# Editing a minibinder against a Pseudonocardiaceae 3D domain-containing protein

The target was a 3D domain-containing protein from Pseudonocardiaceae, and the sequence used may represent just one domain of it.

Target sequence: MPNAVGTITFYAAEDNDPPGSREIAFPEVLHGRAGGTGTFADPLTFAAADGVFAPGTRIYVPDVKRYFILEDTCATCSGSHIDLWVGPATDSAVLDCEDALTHDDARPYEVAPPPTLPVTPGDLYRSGTCFKP

The binder was a 94-residue minibinder that began as: QVVLDAEAVSRNNPDFRGPDGEPRVLVALAMRNGEPVEYKVVVQLPPGAPPVLKIYEKEEKGARKVFERELPPEAADITPEELLALTLEALAAL

Structure prediction before any mutation:
Amino acid sequence: MPNAVGTITFYAAEDNDPPGSREIAFPEVLHGRAGGTGTFADPLTFAAADGVFAPGTRIYVPDVKRYFILEDTCATCSGSHIDLWVGPATDSAVLDCEDALTHDDARPYEVAPPPTLPVTPGDLYRSGTCFKP
Amino acid sequence: QVVLDAEAVSRNNPDFRGPDGEPRVLVALAMRNGEPVEYKVVVQLPPGAPPVLKIYEKEEKGARKVFERELPPEAADITPEELLALTLEALAAL
Repeated sequence: MPNAVGTITFYAAEDNDPPGSREIAFPEVLHGRAGGTGTFADPLTFAAADGVFAPGTRIYVPDVKRYFILEDTCATCSGSHIDLWVGPATDSAVLDCEDALTHDDARPYEVAPPPTLPVTPGDLYRSGTCFKP
Repeated sequence: QVVLDAEAVSRNNPDFRGPDGEPRVLVALAMRNGEPVEYKVVVQLPPGAPPVLKIYEKEEKGARKVFERELPPEAADITPEELLALTLEALAAL
């Protein structure tokens, strides 16, 4: 059951500085770099404001049917705002996918979720194809 | 009111056609009402369709599309100078 509500945004390697970077603030947590498949056992990276979540906090996001783990920071995020890794793509179409996935309003998600929730595994953006809920 | 920093735009176009071949200004730093705003500007070249100018307002991580305009077919061959001029025009319209 969702137990949090916040702004949900998305990022890819294209958005990083330099473009293509997969560096994360907490490489010791799981992946070393931004990654994952979105399963409970191999959640995708997410970022949030420093100090809001303990590194290694797992969440489930119903909007995208995937698990995420806190491994990165987002300096412009505040409160319950989460920033979700969509994949290592650097082509400009990934920006269209991020825009399409982003809602204008706050969205529900679950902190410390059970391992039994439905998963569509893999990157949210891959080879010109954006996840379609 | 958007005022473009021409030095920042020039700095942010070091590889005019990125690895995907699309003309782009990767990051344009602008001032809006006295505050800095960063944009990413690209001319997308979809197969079998006209070129499309798109501008995204850059969050630290992530992007929101704020401008989109279909371009004439010759824009596929746009020069860096032409793209900069088009970028300035488009940002002034925001």

The site on the target was rich in acidic residues. It included a helix bearing Ser92, Leu95, Asp96 and Asp99, the following loop with Thr102 and Asp104, a stretch around Tyr11, Glu14 and Asp15, and a loop running from Asp72 to Cys77. The binder faced it mainly with its strands and the loop between the third and fourth of them.

All structures and binding changes described here were computed predictions, and none was checked by experiment. Each step was made on the current lead, meaning the best design up to that point, and compared with it.

## Step 1: Isoleucine in place of Tyr56

Isoleucine in place of Tyr56, on the binder's third strand, was predicted to be severely damaging. The tyrosine had rested against target Leu95 and hydrogen-bonded to target Asp96, whereas the variant could not be placed reliably on the target. Isoleucine is hydrophobic but shorter and has no hydroxyl, so it probably could not serve both neighbours. The starting design remained the current lead.

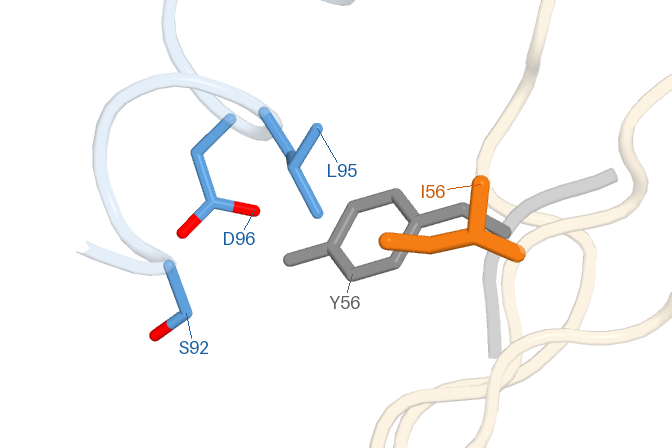
Isoleucine in place of Tyr56, overlaid on the earlier pose near target Ser92, Leu95 and Asp96, with the old side chain gray, the new one orange and target residues blue. Only one of the repeated predictions is pictured each time, with dashes for its possible hydrogen bonds; some don't hold up in repeat predictions, and the text doesn't count them.

## Step 2: Glutamine in place of Glu60, aspartate in place of Gly62

With glutamine in place of Glu60 and aspartate in place of Gly62, the design ranked far lower and was dropped. In the binder's loop, Glu60 had touched target Ala75 and Thr76 and hydrogen-bonded to the Ala75 backbone. Gly62, on the fourth strand, had grazed target Phe10, Tyr11, Asp15 and Glu98. No dependable pose emerged for the variant. An aspartate may have been crowded or repelled beside those acids, but the edits were not tested separately.

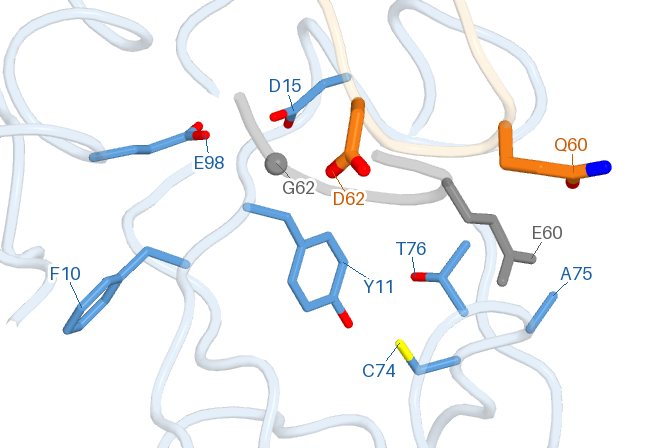
Glutamine in place of Glu60 and aspartate in place of Gly62, with target residues including Tyr11, Asp15, Ala75, Thr76 and Glu98.

## Step 3: Glycine in place of Glu60

Glycine in place of Glu60 made the modelled interaction much stronger. The glutamate's contacts gave way to a hydrogen bond from the glycine backbone to target Thr76. Nearby, the backbone of binder Lys61 gained a hydrogen bond to target Asp83, and binder Ala63 settled against target Leu95. Removing a sizeable acidic side chain plausibly let the loop sit closer to this acidic surface. This design became the current lead.

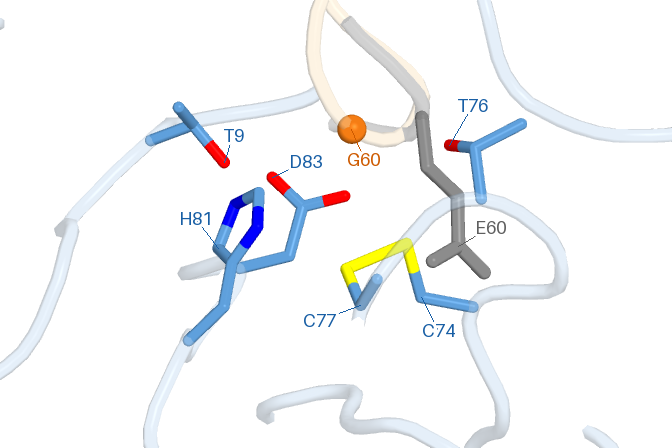
Glycine in place of Glu60, with the old binder overlaid on the new pose near target Thr9, Thr76, His81 and Asp83.

## Step 4: Glutamine in place of Lys65

Glutamine in place of Lys65 was expected to reduce affinity sharply and was not kept. This fourth-strand lysine had hydrogen-bonded to target Asp99 through its backbone, and the variant had no trustworthy pose. Glutamine offers the same backbone, so that bond alone did not explain the result. Losing a positive charge beside the target's acidic helix may have mattered.

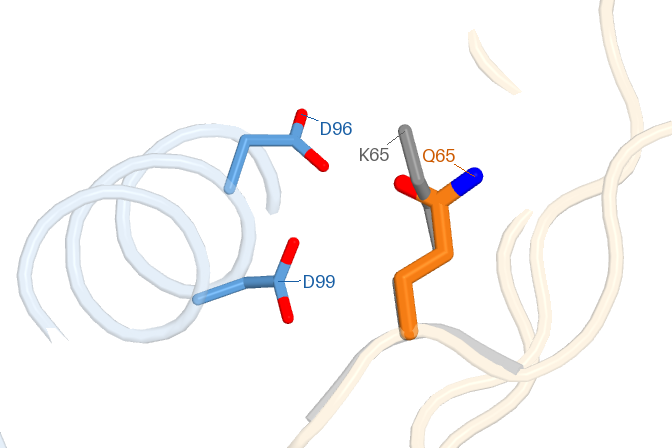
Glutamine in place of Lys65, overlaid on the earlier pose beside target Asp96 and Asp99.

## Step 5: Lysine in place of Leu26

Lysine in place of Leu26, on the first strand, was predicted to be advantageous. Neither residue made lasting contact with the target. Meanwhile, binder Lys40 lost its salt bridge to target Glu14, and binder Lys61 lost a hydrogen bond to the backbone of target Thr73. The contacts did not explain the gain, although added positive charge might suit an acidic target from a distance. Lys26 joined Gly60 in the current lead.

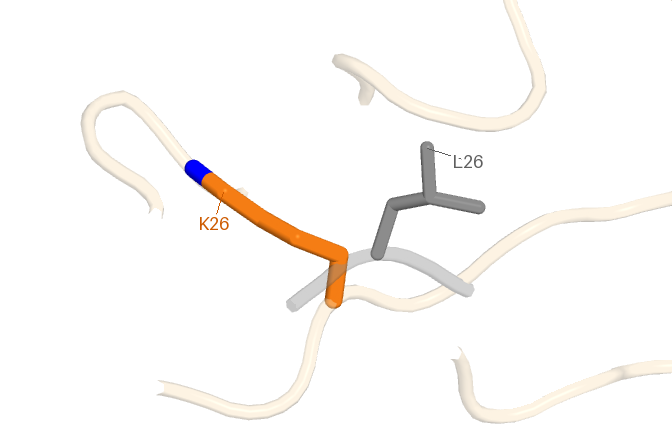
Lysine in place of Leu26, with no target residue near enough to be drawn.

## Step 6: Glutamate in place of Arg64

Glutamate in place of Arg64 ranked lower, so the arginine stayed. From the fourth strand, it had formed salt bridges with target Asp99 and Asp104 and leaned on Thr102. Glutamate instead put a negative charge close to Asp104, probably turning attraction into repulsion. The contacts lost in step 5 returned, but evidently did not compensate.

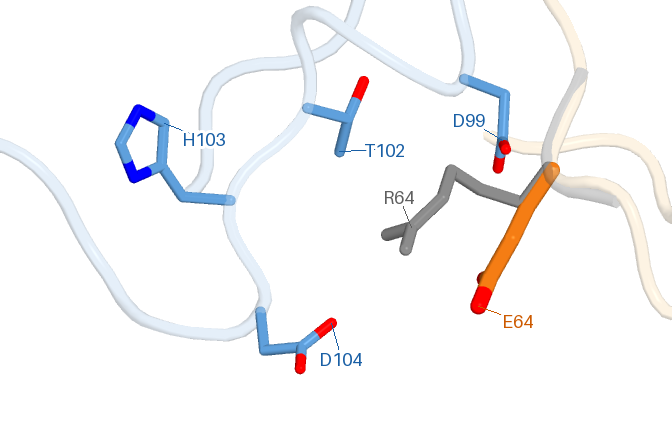
Glutamate in place of Arg64, beside target Asp99, Thr102, His103 and Asp104.

## Step 7: Serine in place of Gly60

The modelled interaction got weaker with serine in place of Gly60. The backbone hydrogen bond to target Thr76 disappeared, and serine only brushed that residue and neighbours such as His81 and Asp83. Binder Lys40 regained its bridge to target Glu14. Taken with step 3, this suggested that even a small side chain hindered the loop's fit, and glycine was retained.

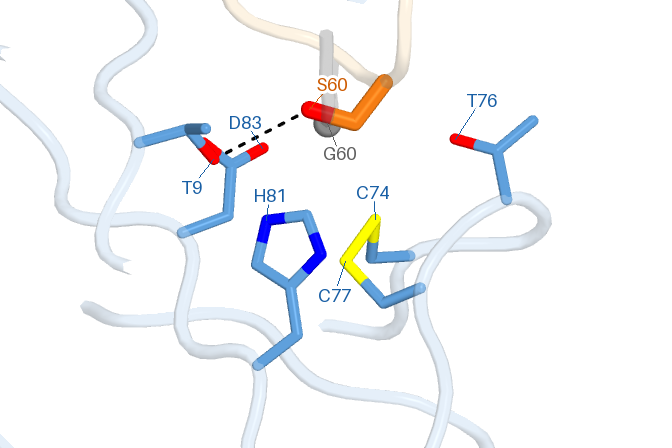
Serine in place of Gly60, among target Thr9, Cys74, Thr76, Cys77, His81 and Asp83.

## Step 8: Phenylalanine in place of Lys61

Phenylalanine in place of Lys61 was predicted to be damaging and was set aside. This loop lysine had lain against target Tyr11, hydrogen-bonded to Asn16 and formed a salt bridge with Asp72, while its backbone bonded to Asp83. Phenylalanine kept the backbone bond and the Tyr11 contact, and also pressed against target Thr73, Cys74 and Asp83. The broader packing apparently could not replace the bonds made by lysine's charged tip.

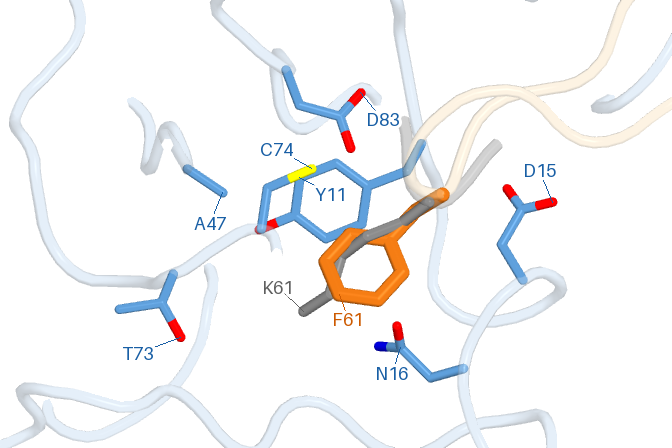
Phenylalanine in place of Lys61, with target residues including Tyr11, Asn16, Thr73, Cys74 and Asp83.

## Step 9: Methionine in place of Lys61

Methionine in place of Lys61 ranked below the current lead, which kept its lysine. Methionine preserved the contact with target Tyr11 and the backbone bond to Asp83, but not the links to Asn16 and Asp72. Binder Ala63 also came away from target Leu95. Since methionine resembles lysine's flexible stem without its charge, the result again pointed to the amino group.

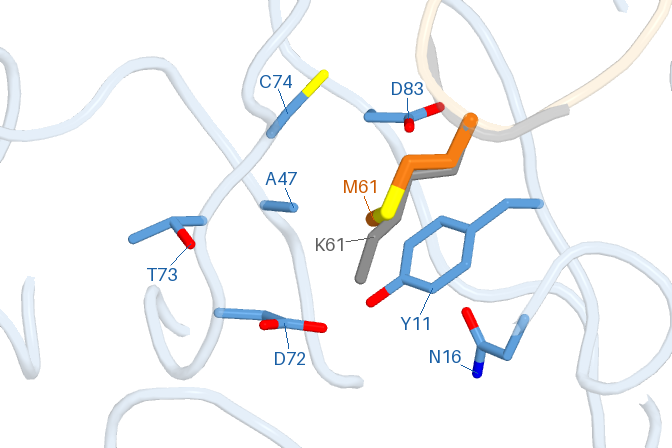
Methionine in place of Lys61, with target residues including Tyr11, Asn16, Asp72 and Asp83.

## Step 10: Asparagine in place of Arg64

Asparagine in place of Arg64 was expected to reduce affinity and was discarded. Arginine's salt bridges to target Asp99 and Asp104 and its contact with Thr102 dwindled to a faint touch on Asp99. Binder Glu59 also lost contact with target Thr9. Asparagine is neutral, so this position seemed to need arginine's reach or positive charge, beyond simply avoiding an acid.

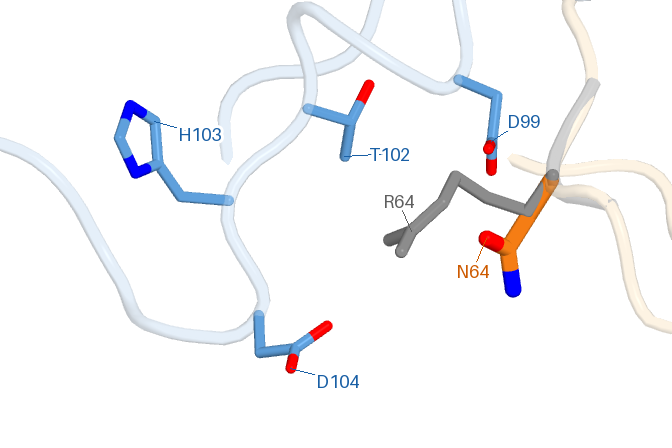
Asparagine in place of Arg64, beside target Asp99, Thr102, His103 and Asp104.

## Step 11: Isoleucine in place of Glu59, glutamine in place of Leu94

Together, isoleucine in place of Glu59 and glutamine in place of Leu94 were expected to enhance affinity. On the third strand, isoleucine sat against target Thr9 as glutamate had, while the binder's terminal residue 94 had no stable target contact in either form. Binder Arg64 gained a hydrogen bond to the backbone of target Thr102. Isoleucine may have suited the methyl group of Thr9 while removing a negative charge, but neither edit could be credited alone. Both entered the current lead.

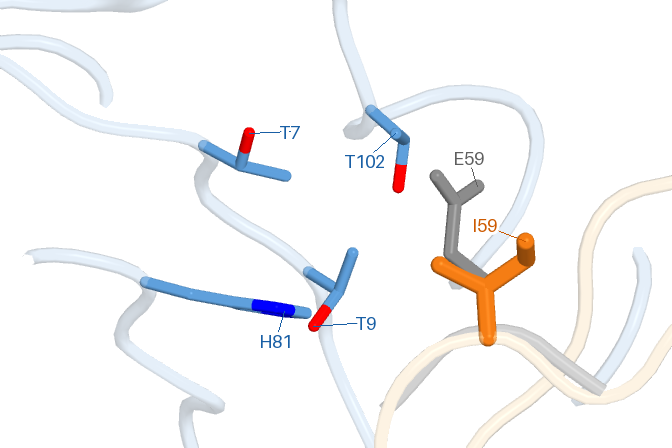
Isoleucine in place of Glu59, near target Thr7, Thr9, His81 and Thr102.

## Step 12: Glutamate in place of Pro19, serine in place of Tyr56

Glutamate in place of Pro19, combined with serine in place of Tyr56, made the modelled interaction far weaker, and neither was kept. The loop proline had only skimmed target Thr90, whereas the tyrosine had engaged target Leu95 and Asp96. Neither replacement held a contact with the target. Step 1 made the missing tyrosine the likelier cause, though the proline edit could have contributed.

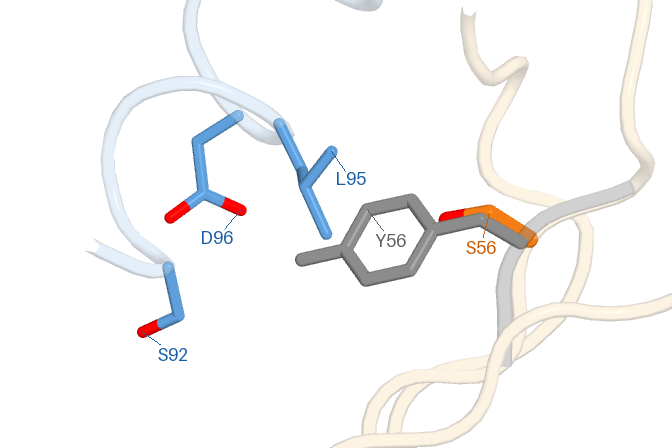
Serine in place of Tyr56, near target Ser92, Leu95 and Asp96.

## Step 13: Leucine in place of Gly62

Leucine in place of Gly62 ranked far lower and was rejected. Glycine had lightly touched target Phe10, Tyr11, Asp15, Asp83 and Glu98. Leucine met target Thr9, but binder Ile59 lost its own contact there, and the backbone bonds from binder Gly60 and Lys61 to target Thr76 and Asp83 vanished. The added bulk probably pushed the loop out of position, outweighing new salt bridges from binder Lys40 and Lys58 to target Glu14 and Asp15, respectively.

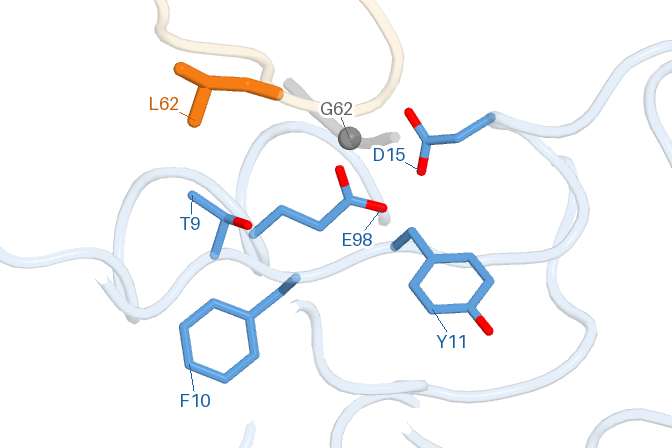
Leucine in place of Gly62, among target Thr9, Phe10, Tyr11, Asp15 and Glu98.

## Step 14: Leucine in place of Lys40

Leucine in place of Lys40, on the second strand, was predicted to be highly damaging. In the current lead, the lysine lay against target Asp15 and formed a salt bridge with it. Leucine contacted target Leu95 instead, and the binder shifted. Binder Ala63 lost its contact with Leu95, and binder Arg24 lost a hydrogen bond to the backbone of target Thr90. The lysine, which was retained, seemed to help set the binder's orientation.

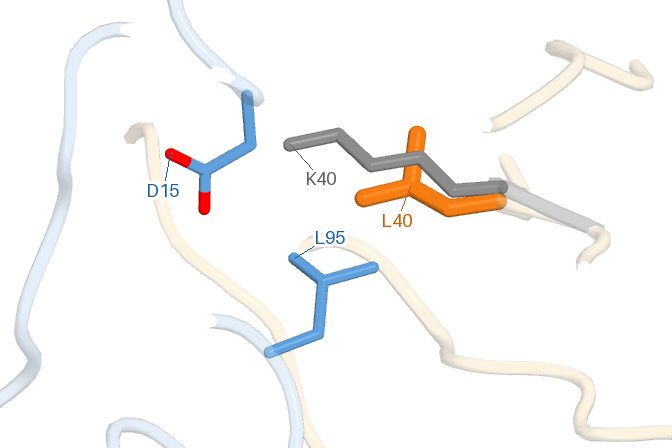
Leucine in place of Lys40, with target Asp15 and Leu95.

## Step 15: Glutamate in place of Pro73

Glutamate in place of Pro73 was predicted to be tolerated, ranking about level with the current lead. This position in the binder's second helix had no persistent target contact before or after, which fitted the neutral result. The edit was not carried forward.

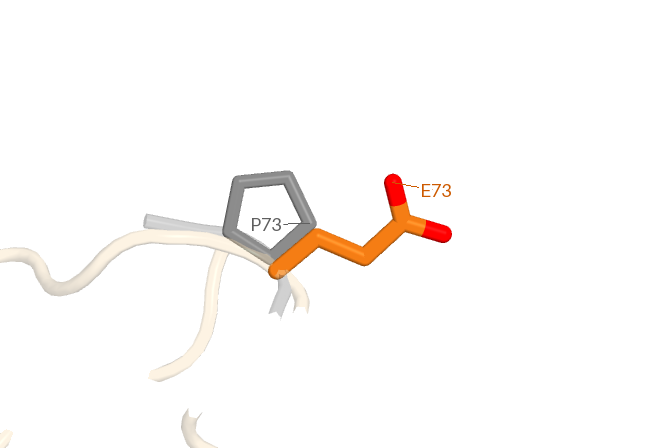
Glutamate in place of binder Pro73, with no target residue close enough to show.

## Step 16: Alanine in place of Val9, tyrosine in place of Asn12

Alanine in place of Val9 and tyrosine in place of Asn12 left the ranking essentially unchanged. Both positions lay in the binder's first helix, and neither engaged the target consistently in either design. Binder Lys40 picked up the bridge to target Glu14 without evident benefit, and the current lead stood.

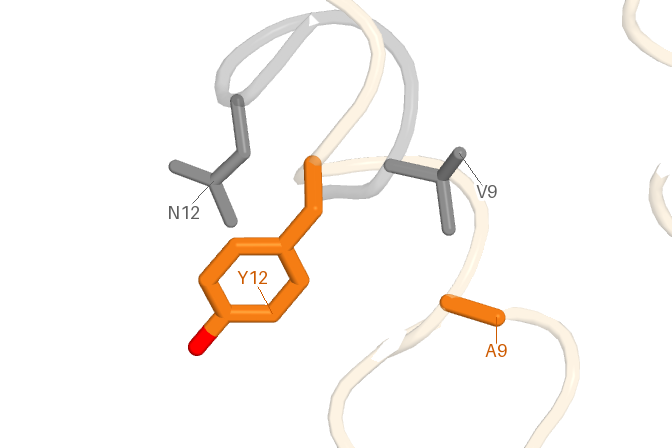
Alanine in place of Val9 and tyrosine in place of Asn12, with the old binder overlaid on the new pose and no target residue near enough to draw.

## Step 17: Serine in place of Ala63, glutamate in place of Pro73

Serine in place of Ala63, alongside glutamate in place of Pro73, was predicted to be tolerated but brought no clear gain. On the fourth strand, serine kept alanine's contact with target Leu95 and its backbone bond to Glu98, and added a hydrogen bond to Asp15. Binder position 73 still made no lasting contact. Binder Lys40 gained bonds to target Glu14 and binder Gln44 nestled against target Ser92, but binder Arg64 lost its hydrogen bonds to the target backbone at Asp99 and Thr102. These changes may have cancelled out, and neither edit was adopted.

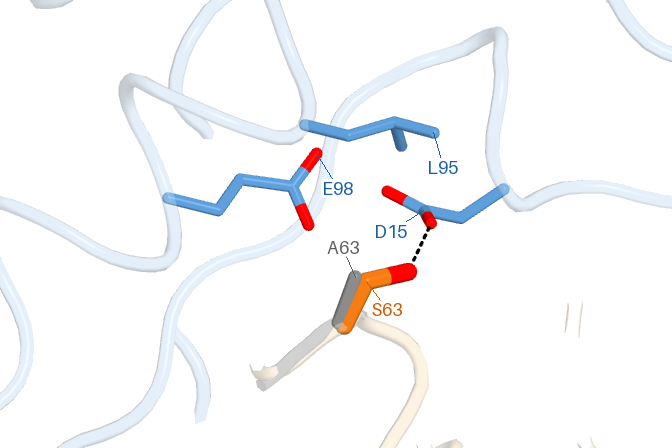
Serine in place of Ala63, near target Asp15, Leu95 and Glu98.

## Step 18: Phenylalanine in place of Lys54

Phenylalanine in place of Lys54 was expected to reduce affinity greatly and was not kept. The third-strand lysine had lain alongside target Asp96 in a salt bridge, while the variant's position on the target was uncertain. A nonpolar ring was presumably a poor partner for that carboxylate.

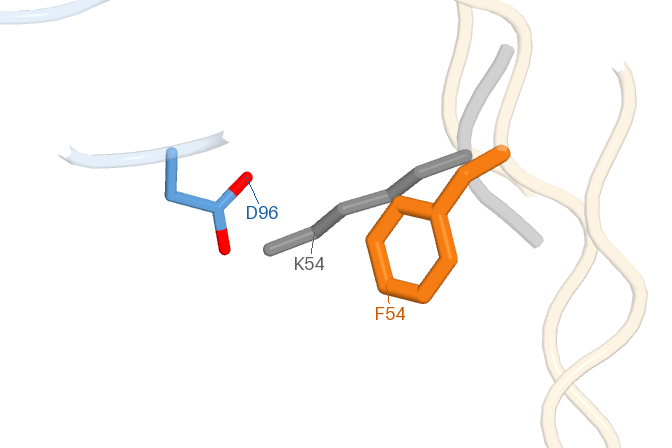
Phenylalanine in place of Lys54, beside target Asp96.

## The resulting design

The best design overall came from step 11: QVVLDAEAVSRNNPDFRGPDGEPRVKVALAMRNGEPVEYKVVVQLPPGAPPVLKIYEKIGKGARKVFERELPPEAADITPEELLALTLEALAAQ

It carried lysine in place of Leu26, isoleucine in place of Glu59, glycine in place of Glu60 and glutamine in place of Leu94. It ranked far higher than the starting design, and its interface was predicted with confidence.

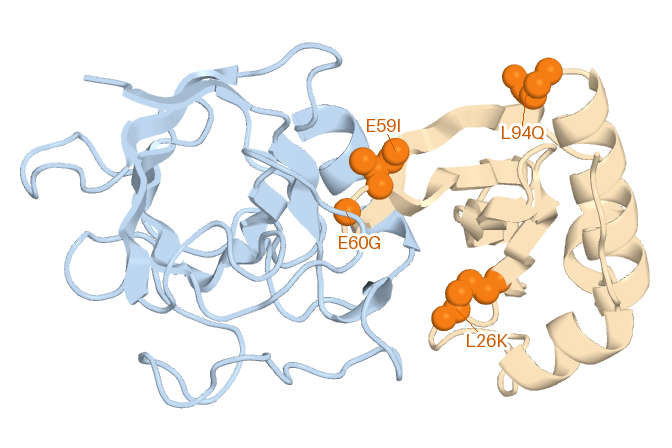
The whole final complex, with the target pale blue, the binder pale orange and the side chains that differ from the start as orange spheres.

## What this target wants from a binder

The predictions favored long, positively charged side chains facing the target's aspartates: binder Lys40 at Asp15, Lys54 at Asp96, Lys61 at Asp72, Arg64 at Asp99 and Asp104, and Lys65 beside Asp99. They also favored tyrosine at binder position 56, where it could both cover target Leu95 and hydrogen-bond to Asp96.

Around the binder's loop, glycine was preferred at 60 and 62, probably because it let the backbone reach target Thr76 and Asp83. Either alanine or serine suited position 63. Lysine at 26 helped without a direct contact, while isoleucine at 59 was supported only together with glutamine at 94.

The predictions argued against neutralizing or reversing those interface charges, replacing Tyr56 with something smaller, or giving the glycines side chains. They also cautioned against judging a design by a newly gained contact, since the bridge from binder Lys40 to target Glu14 appeared repeatedly in designs that ranked lower.